Biochemist: The target is a cyclophilin-like fold protein from Actinomycetes, with this sequence: MVDVTLEEDNPTTRDLLTRLPTTLRLEEFAGREKIGYPSPGLIVEGSPGSDPEDGDLIYFTPWGNIGFYYDASGIDYSEKTIHLGSYDATPDQLAAFDDTDVTIEVVP

The starting binder is a nanobody, numbered sequentially along its chain: QLQLVESGGGLVQAGGSLRLSCTASGSTFAMGWFRQGPGKEREFVAVIVVSDGRAYYVDSVKGRFTISRDNAKNTLYLQMNSLKSEDTAVYYCAAESDLKTREVYWGKGTRVTVSS

Structure prediction before any mutation:
């Protein structure tokens, strides 16, 4: 279970809310983030991009993945990186989620 | 600029097989396949992470399609078995080469037609 805070009100976060709680299989990506692939992909039209930061929950539109950034250093602003909010997990908790199913829900 | 060149498309009867190839002009860290059927939006098919070979598939192709890569040749493959008429589409190769920019590069596509 990974607790998330949705910090934006955009078409993508509205879509995600309709699906929660949802289960994603998380995988390590590039030493920077854990990623999972919602099915179907989230709605992206009308949602602004972002410059990701550590602790961010994002949606990367080209591959259709949700990302949990823990090392966003050196990554540029991209209109294709939609900011969703933040997540409540330590680096140790994230490290435990490699190749595992994780349920995501919004907490009050 | 990363360039991607697809090949291997064609006409095949339902139940048949095709293998698509995509050659990249430079280094990549993720490569994948998308497809766009007649009157439909482009949809994700499969992706492979170059560093460890992990692959992910859309549910409709699991068990029928296999994505793989030959690192020495910078070539991505999609083995398509048990083809169905709904697999008819233009198949596009896609890749990322730079984590800083997160730019995704696309090939021109190769057409696959599955006749019933």
């Amino acid at each position: 279970m990974v607790d998330v805070t949705l910090e934006e009100d955009n078409p993508t976060t509205r879509d995600l809310l309709t699906r929660l709680p949802t289960t994603l299989r998380l995988e390590e990506f590039a030493g920077r983030e854990k990623i999972g692939y919602p099915s179907p992909g989230l709605i992206v039209e009308g949602s602004p991009g972002s410059d990701p930061e550590d602790g961010d929950l994002i949606y990367f539109t080209p591959w259709g993945n949700i990302g949990f950034y823990y090392d966003a250093s050196g990554i540029d602003y991209s209109e294709k990186t939609i900011h969703l909010g933040s997540y409540d997990a330590t680096p140790d908790q994230l490290a435990a989620f490699d190749d595992t199913d994780v349920t995501i829900e919004v907490v009050p | 600029q990363l360039q991607l060149v697809e090949s291997g498309g064609g006409l095949v009867q339902a139940g048949g097989s095709l293998r698509l190839s995509c050659t990249a002009s430079g280094s990549t860290f993720a490569m994948g396949w998308f497809r766009q059927g007649p009157g439909k939006e482009r949809e994700f098919v499969a992706v492979i992470v170059v560093s460890d070979g992990r692959a992910y598939y859309v549910d409709s192709v699991k068990g029928r399609f296999t994505i793989s890569r030959d690192n020495a040749k910078n070539t991505l493959y999609l083995q398509m078995n048990s083809l169905k008429s709904e697999d008819t589409a233009v198949y596009y190769c896609a890749a990322e080469s730079d984590l800083k920019t997160r730019e995704v590069y696309w090939g021109k596509g190769t057409r696959v037609t599955v006749s019933s």

All structures and outcomes here are computed predictions, not measurements.

Should I expect A30→V to leave binding intact, or change it?

Structural biologist: Expect it intact. Valine rests against target F29 and W63, which alanine only grazes, but that brings no clear gain. The starting design remains the incumbent, our best so far.

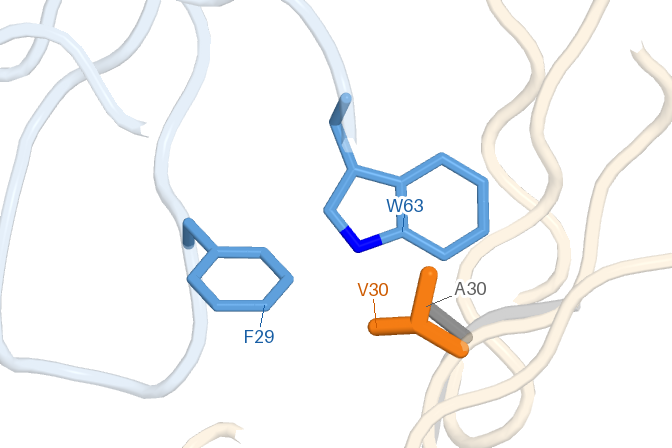
Binder A30→V beside target F29 and W63, with the old side chain gray, the new one orange and target residues blue. Each close-up shows one of several predicted models, with close polar atoms joined by dashes; the discussion ignores those that don't recur across predictions.

Biochemist: Combine A30→V with Y56→M and A94→M. Is this variant or the incumbent predicted to bind more tightly?

Structural biologist: The variant, so all three mutations carry forward. Binder M56 keeps tyrosine's contact with target E27 and trades Y37 for F29 and I35, plausible partners for a flexible, nonpolar chain. Binder M94 meets target W63, as alanine did, and V30 again meets target F29 and W63. Elsewhere, binder K62 gains a salt bridge to target D99, though it nears the like-charged R25. No single mutation can take the credit.

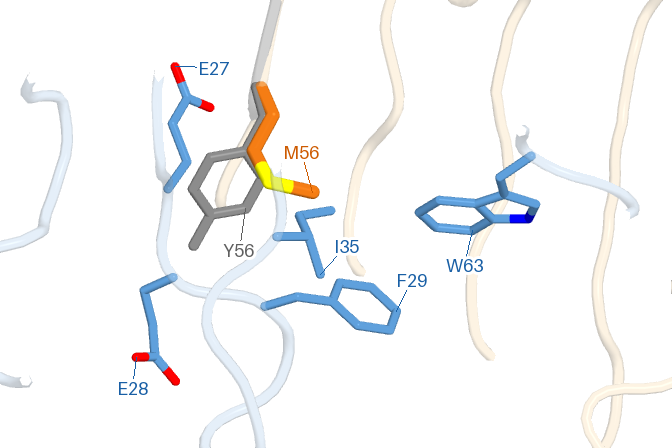
Binder Y56→M near target E27, F29 and I35, with the old binder laid onto the new pose.

Biochemist: Is R102→M tolerated without loss of predicted affinity?

Structural biologist: No, the predicted loss is large. Arginine lies against target F29 and F60 and forms a salt bridge with E33. Methionine touches target F60 and I75 but cannot pair charges, which probably matters.

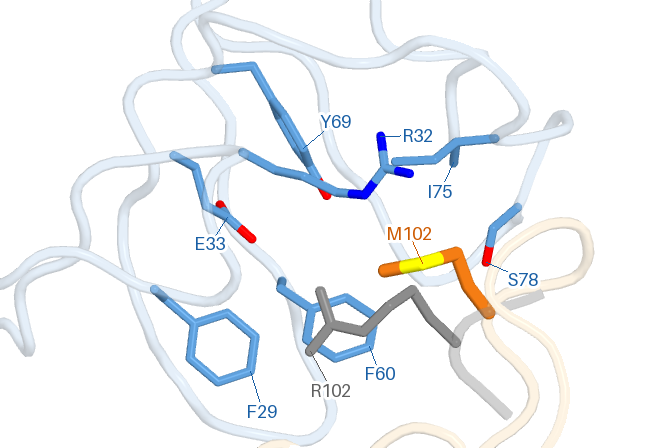
Binder R102→M near target F29, E33, F60 and I75.

Biochemist: Should I expect V30→I, R54→K and R102→V together to change binding?

Structural biologist: Yes, expect it to be far worse. The incumbent's R54 and R102 pair with target D98 and E33, while its V30 meets target F29 and W63. The variant has no reliable placement, so I can only suspect the missing charge at binder position 102.

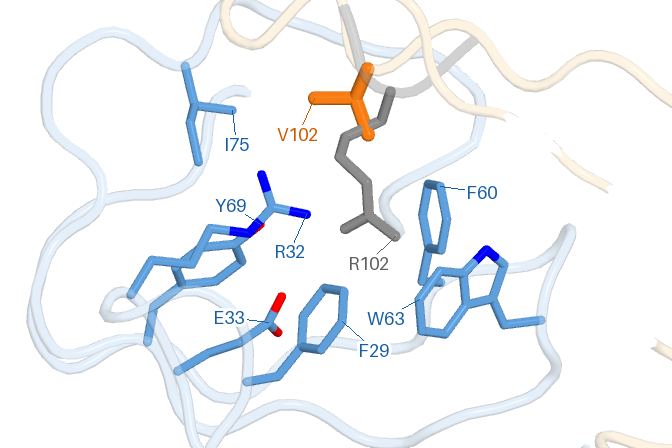
Binder R102→V near target F29, E33 and F60.

Biochemist: Which has the tighter modelled binding, L99→V or the incumbent?

Structural biologist: The variant, which becomes the incumbent. Leucine leans on target R32 and I75, with a backbone hydrogen bond to R32, whereas valine only brushes them. Binder F29 regains contact with target F29, so perhaps the smaller residue lets neighboring loops settle.

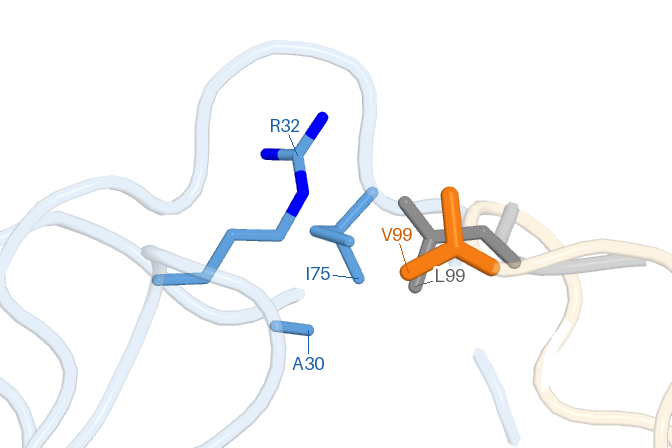
Binder L99→V near target A30, R32 and I75.

Biochemist: Does predicted affinity survive E96→S?

Structural biologist: No, it falls sharply in the prediction. Glutamate both hydrogen-bonds to target W63 and lies against it. Serine may be too short for that, though no dependable complex emerges to inspect.

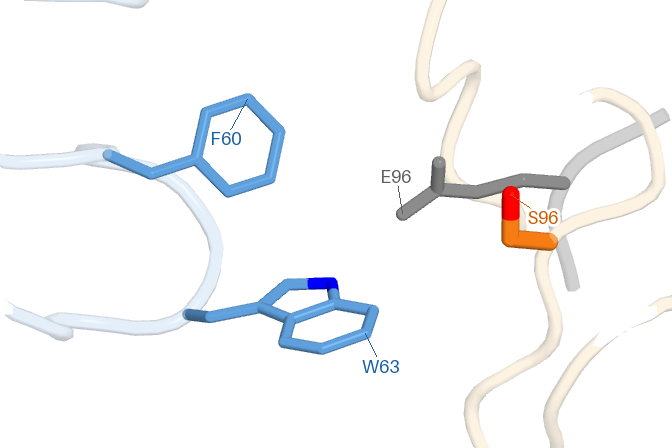
Binder E96→S near target F60 and W63.

Biochemist: Would you expect V30→W to alter binding?

Structural biologist: Yes, I would expect it to weaken greatly. Valine fits against target F29 and W63, where tryptophan is probably too bulky. The variant's position on the target is uncertain.

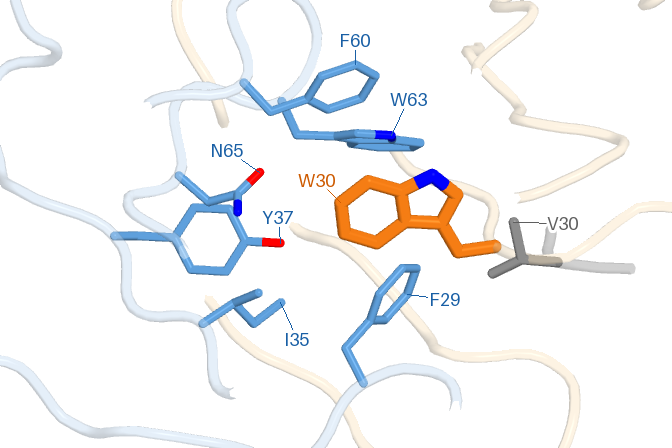
Binder V30→W near target F29, I35 and W63.

Biochemist: Between S97→P and the incumbent, which is predicted to hold tighter?

Structural biologist: The variant, and proline carries forward. Neither residue touches the target steadily, although binder F29 gains contact with target A30. Proline restricts the backbone and might steady the loop beside binder E96, but its contacts offer no direct explanation.

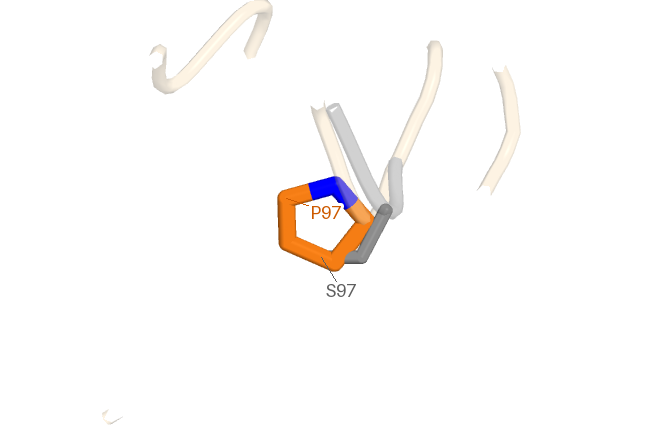
Binder S97→P, with no target residue close enough to draw.

Biochemist: Are R54→S, K100→Y and V104→L tolerated together?

Structural biologist: No, predicted affinity drops. Serine gives up arginine's contact with target E28 and salt bridge to D98. Tyrosine preserves lysine's contacts with target G74 and D76, while leucine keeps target F60 and P62 and adds K80. Binder K62 also loses target D99, and binder E96 no longer rests against target W63. I cannot apportion the blame.

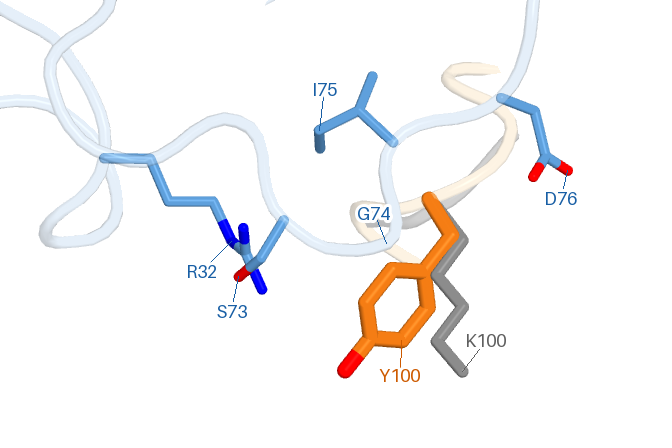
Binder K100→Y near target G74, I75 and D76.

Biochemist: Should I expect E96→I to preserve binding or change it?

Structural biologist: Expect a large change for the worse, with no trustworthy pose. Isoleucine's side chain cannot accept glutamate's hydrogen bond from target W63, suggesting that nonpolar bulk is not enough here.

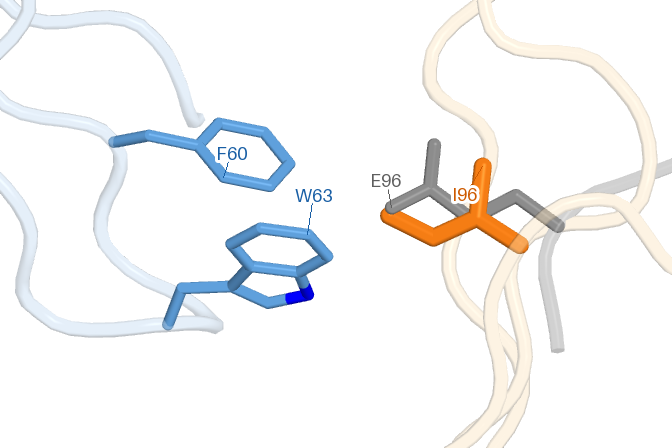
Binder E96→I near target F60 and W63.

Biochemist: How does a variant with E96→Y, K100→R and R102→V compare with the incumbent?

Structural biologist: The incumbent is predicted to bind far more tightly. The variant replaces side chains that bond to target W63 and E33, a likely cause, but its placement is too doubtful to describe new contacts.

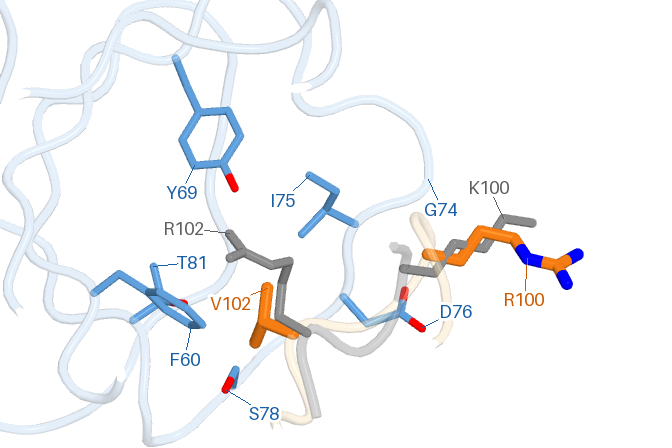
Binder R102→V and K100→R near target F60, G74 and D76.

Biochemist: Can the binder take M56→Y, M94→A and T101→S without losing predicted affinity?

Structural biologist: No, the computed loss is large. Tyrosine exchanges target F29 and I35 for Y37 and a hydrogen bond to the E28 backbone. Alanine still meets target W63, and binder position 101 stays peripheral. Binder K62 loses its salt bridges to target E27 and D99. This supports keeping the methionines, without isolating either.

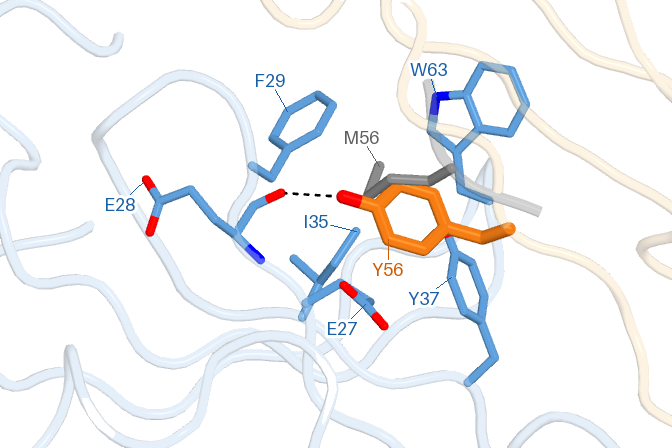
Binder M56→Y near target E27, E28, F29, I35 and Y37.

Biochemist: Is R102→Y expected to change binding?

Structural biologist: Yes, modelled binding is much worse, with no convincing pose. Tyrosine could in principle lie against target F60, but cannot replace arginine's salt bridge to E33.

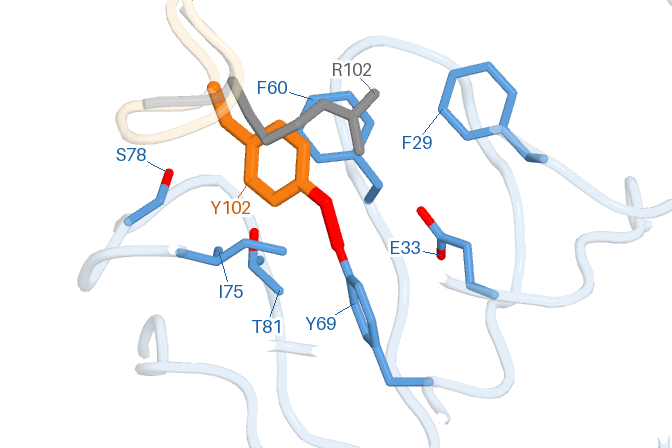
Binder R102→Y near target E33, F60 and Y69.

Biochemist: Which is computed to bind better, V104→I or the incumbent?

Structural biologist: The incumbent. Both side chains sit against target F60 and P62, but in the variant binder V30 loses target F29 and binder K62 loses target D99. The extra bulk may nudge the nanobody aside.

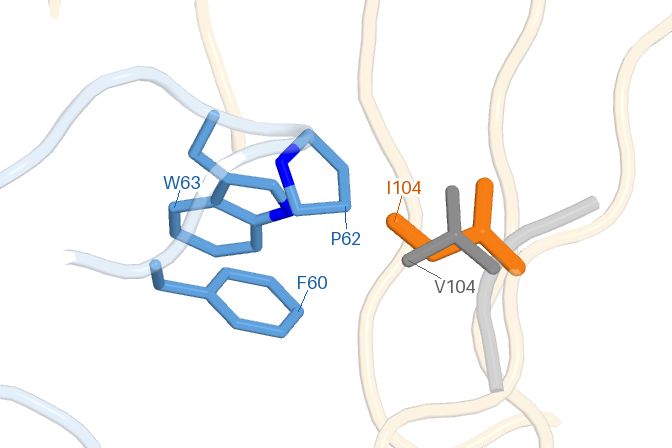
Binder V104→I near target F60, P62 and W63.

Biochemist: Is K100→R tolerated?

Structural biologist: Yes, with predicted affinity about unchanged, so the incumbent stays. Contact with target G74 goes, but the hydrogen bond to target D76 persists. It joins two backbones, which may explain why the side chain can vary.

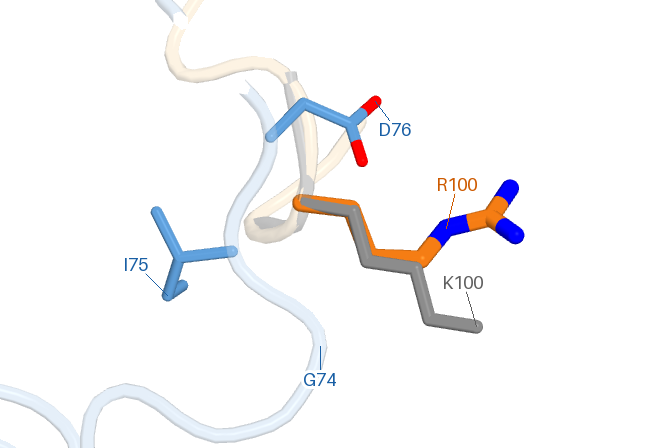
Binder K100→R near target G74, I75 and D76.

Biochemist: What should I expect from V30→A, M94→A and V99→E together?

Structural biologist: Far weaker predicted binding. Glutamate forms a salt bridge with target R32, which valine only skims, but the alanines scarcely reach target F29 and W63. The new charge pair apparently cannot offset the looser fit around those rings.

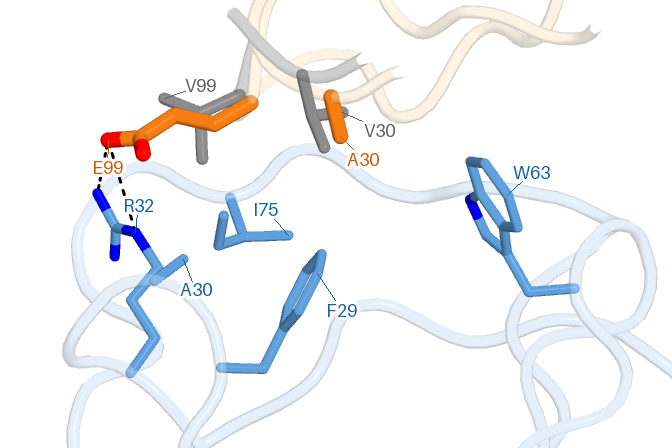
Binder V30→A and V99→E near target F29, R32 and W63.

Biochemist: Set R102→I against the incumbent. Which is predicted to bind more tightly?

Structural biologist: The incumbent, by far. Arginine engages target E33 and F60, whereas isoleucine is short and uncharged, and the variant cannot be placed with confidence.

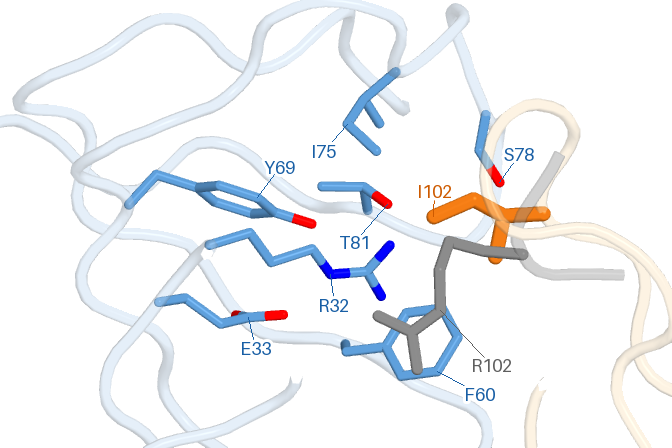
Binder R102→I near target E33, F60 and I75.

Biochemist: Is R102→K tolerated?

Structural biologist: No, predicted affinity falls steeply. Lysine keeps target F60 and reaches I75 and S78, but misses the salt bridge to E33. Charge alone seems insufficient, and arginine's reach and flat, branched tip may be needed.

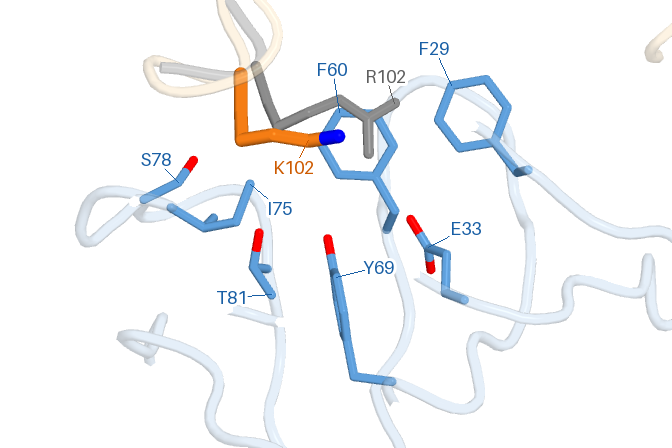
Binder R102→K near target E33, F60, I75 and S78.

Biochemist: Should I expect V30→I, K100→Y and E103→T to leave binding intact, or change it?

Structural biologist: Expect it intact, and the incumbent stays. Isoleucine retains target F29 and W63, tyrosine retains target G74 and D76, and binder position 103 makes no lasting contact either way. Binder R54 loses its salt bridge to target D98, and binder F29 its contacts, so these may be dispensable or offset by gains such as binder V47 meeting target F29.

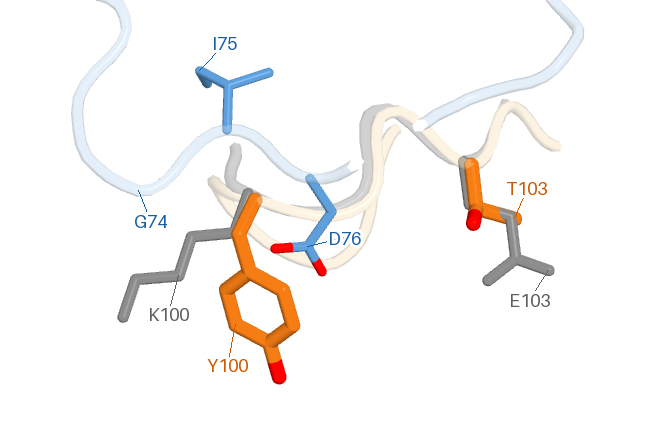
Binder K100→Y and E103→T near target G74, I75 and D76.

Biochemist: Which design is best overall?

Structural biologist: The one carrying A30→V, Y56→M, A94→M, S97→P and L99→V, predicted to bind far better than the start: QLQLVESGGGLVQAGGSLRLSCTASGSTFVMGWFRQGPGKEREFVAVIVVSDGRAMYVDSVKGRFTISRDNAKNTLYLQMNSLKSEDTAVYYCMAEPDVKTREVYWGKGTRVTVSS

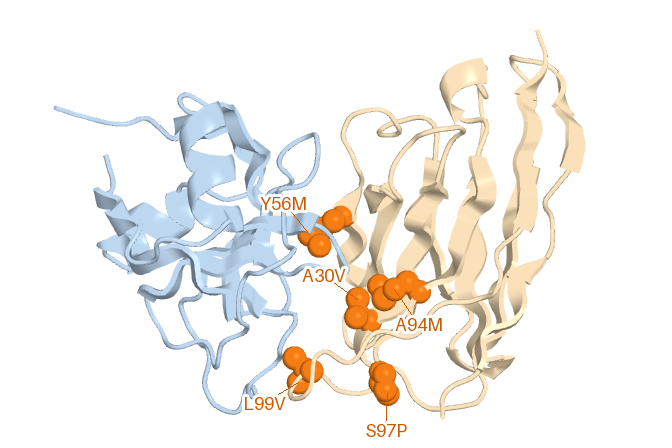
The final complex, with the target pale blue, the binder pale orange and side chains that differ from the start as orange spheres.

Biochemist: What does this target want from a binder?

Structural biologist: The predictions favor two precise polar contacts: binder E96 hydrogen-bonded to target W63, and binder R102 paired with target E33 while lying against F60. Every replacement tried at either position fares far worse, even lysine for arginine.

Around these, they favor a snug nonpolar fit: binder V30 against target F29 and W63, binder M56 against target F29 and I35, binder M94 against target W63, and binder V104 against target F60 and P62. The first three are supported as a group. They also favor proline at binder position 97 and valine at 99, while position 100 can vary with its backbone still bonded to target D76. Salt bridges from binder K62 to target E27 and D99 may help too.

They argue against tryptophan at binder position 30, enlarging 104, or shrinking 30 and 94 together.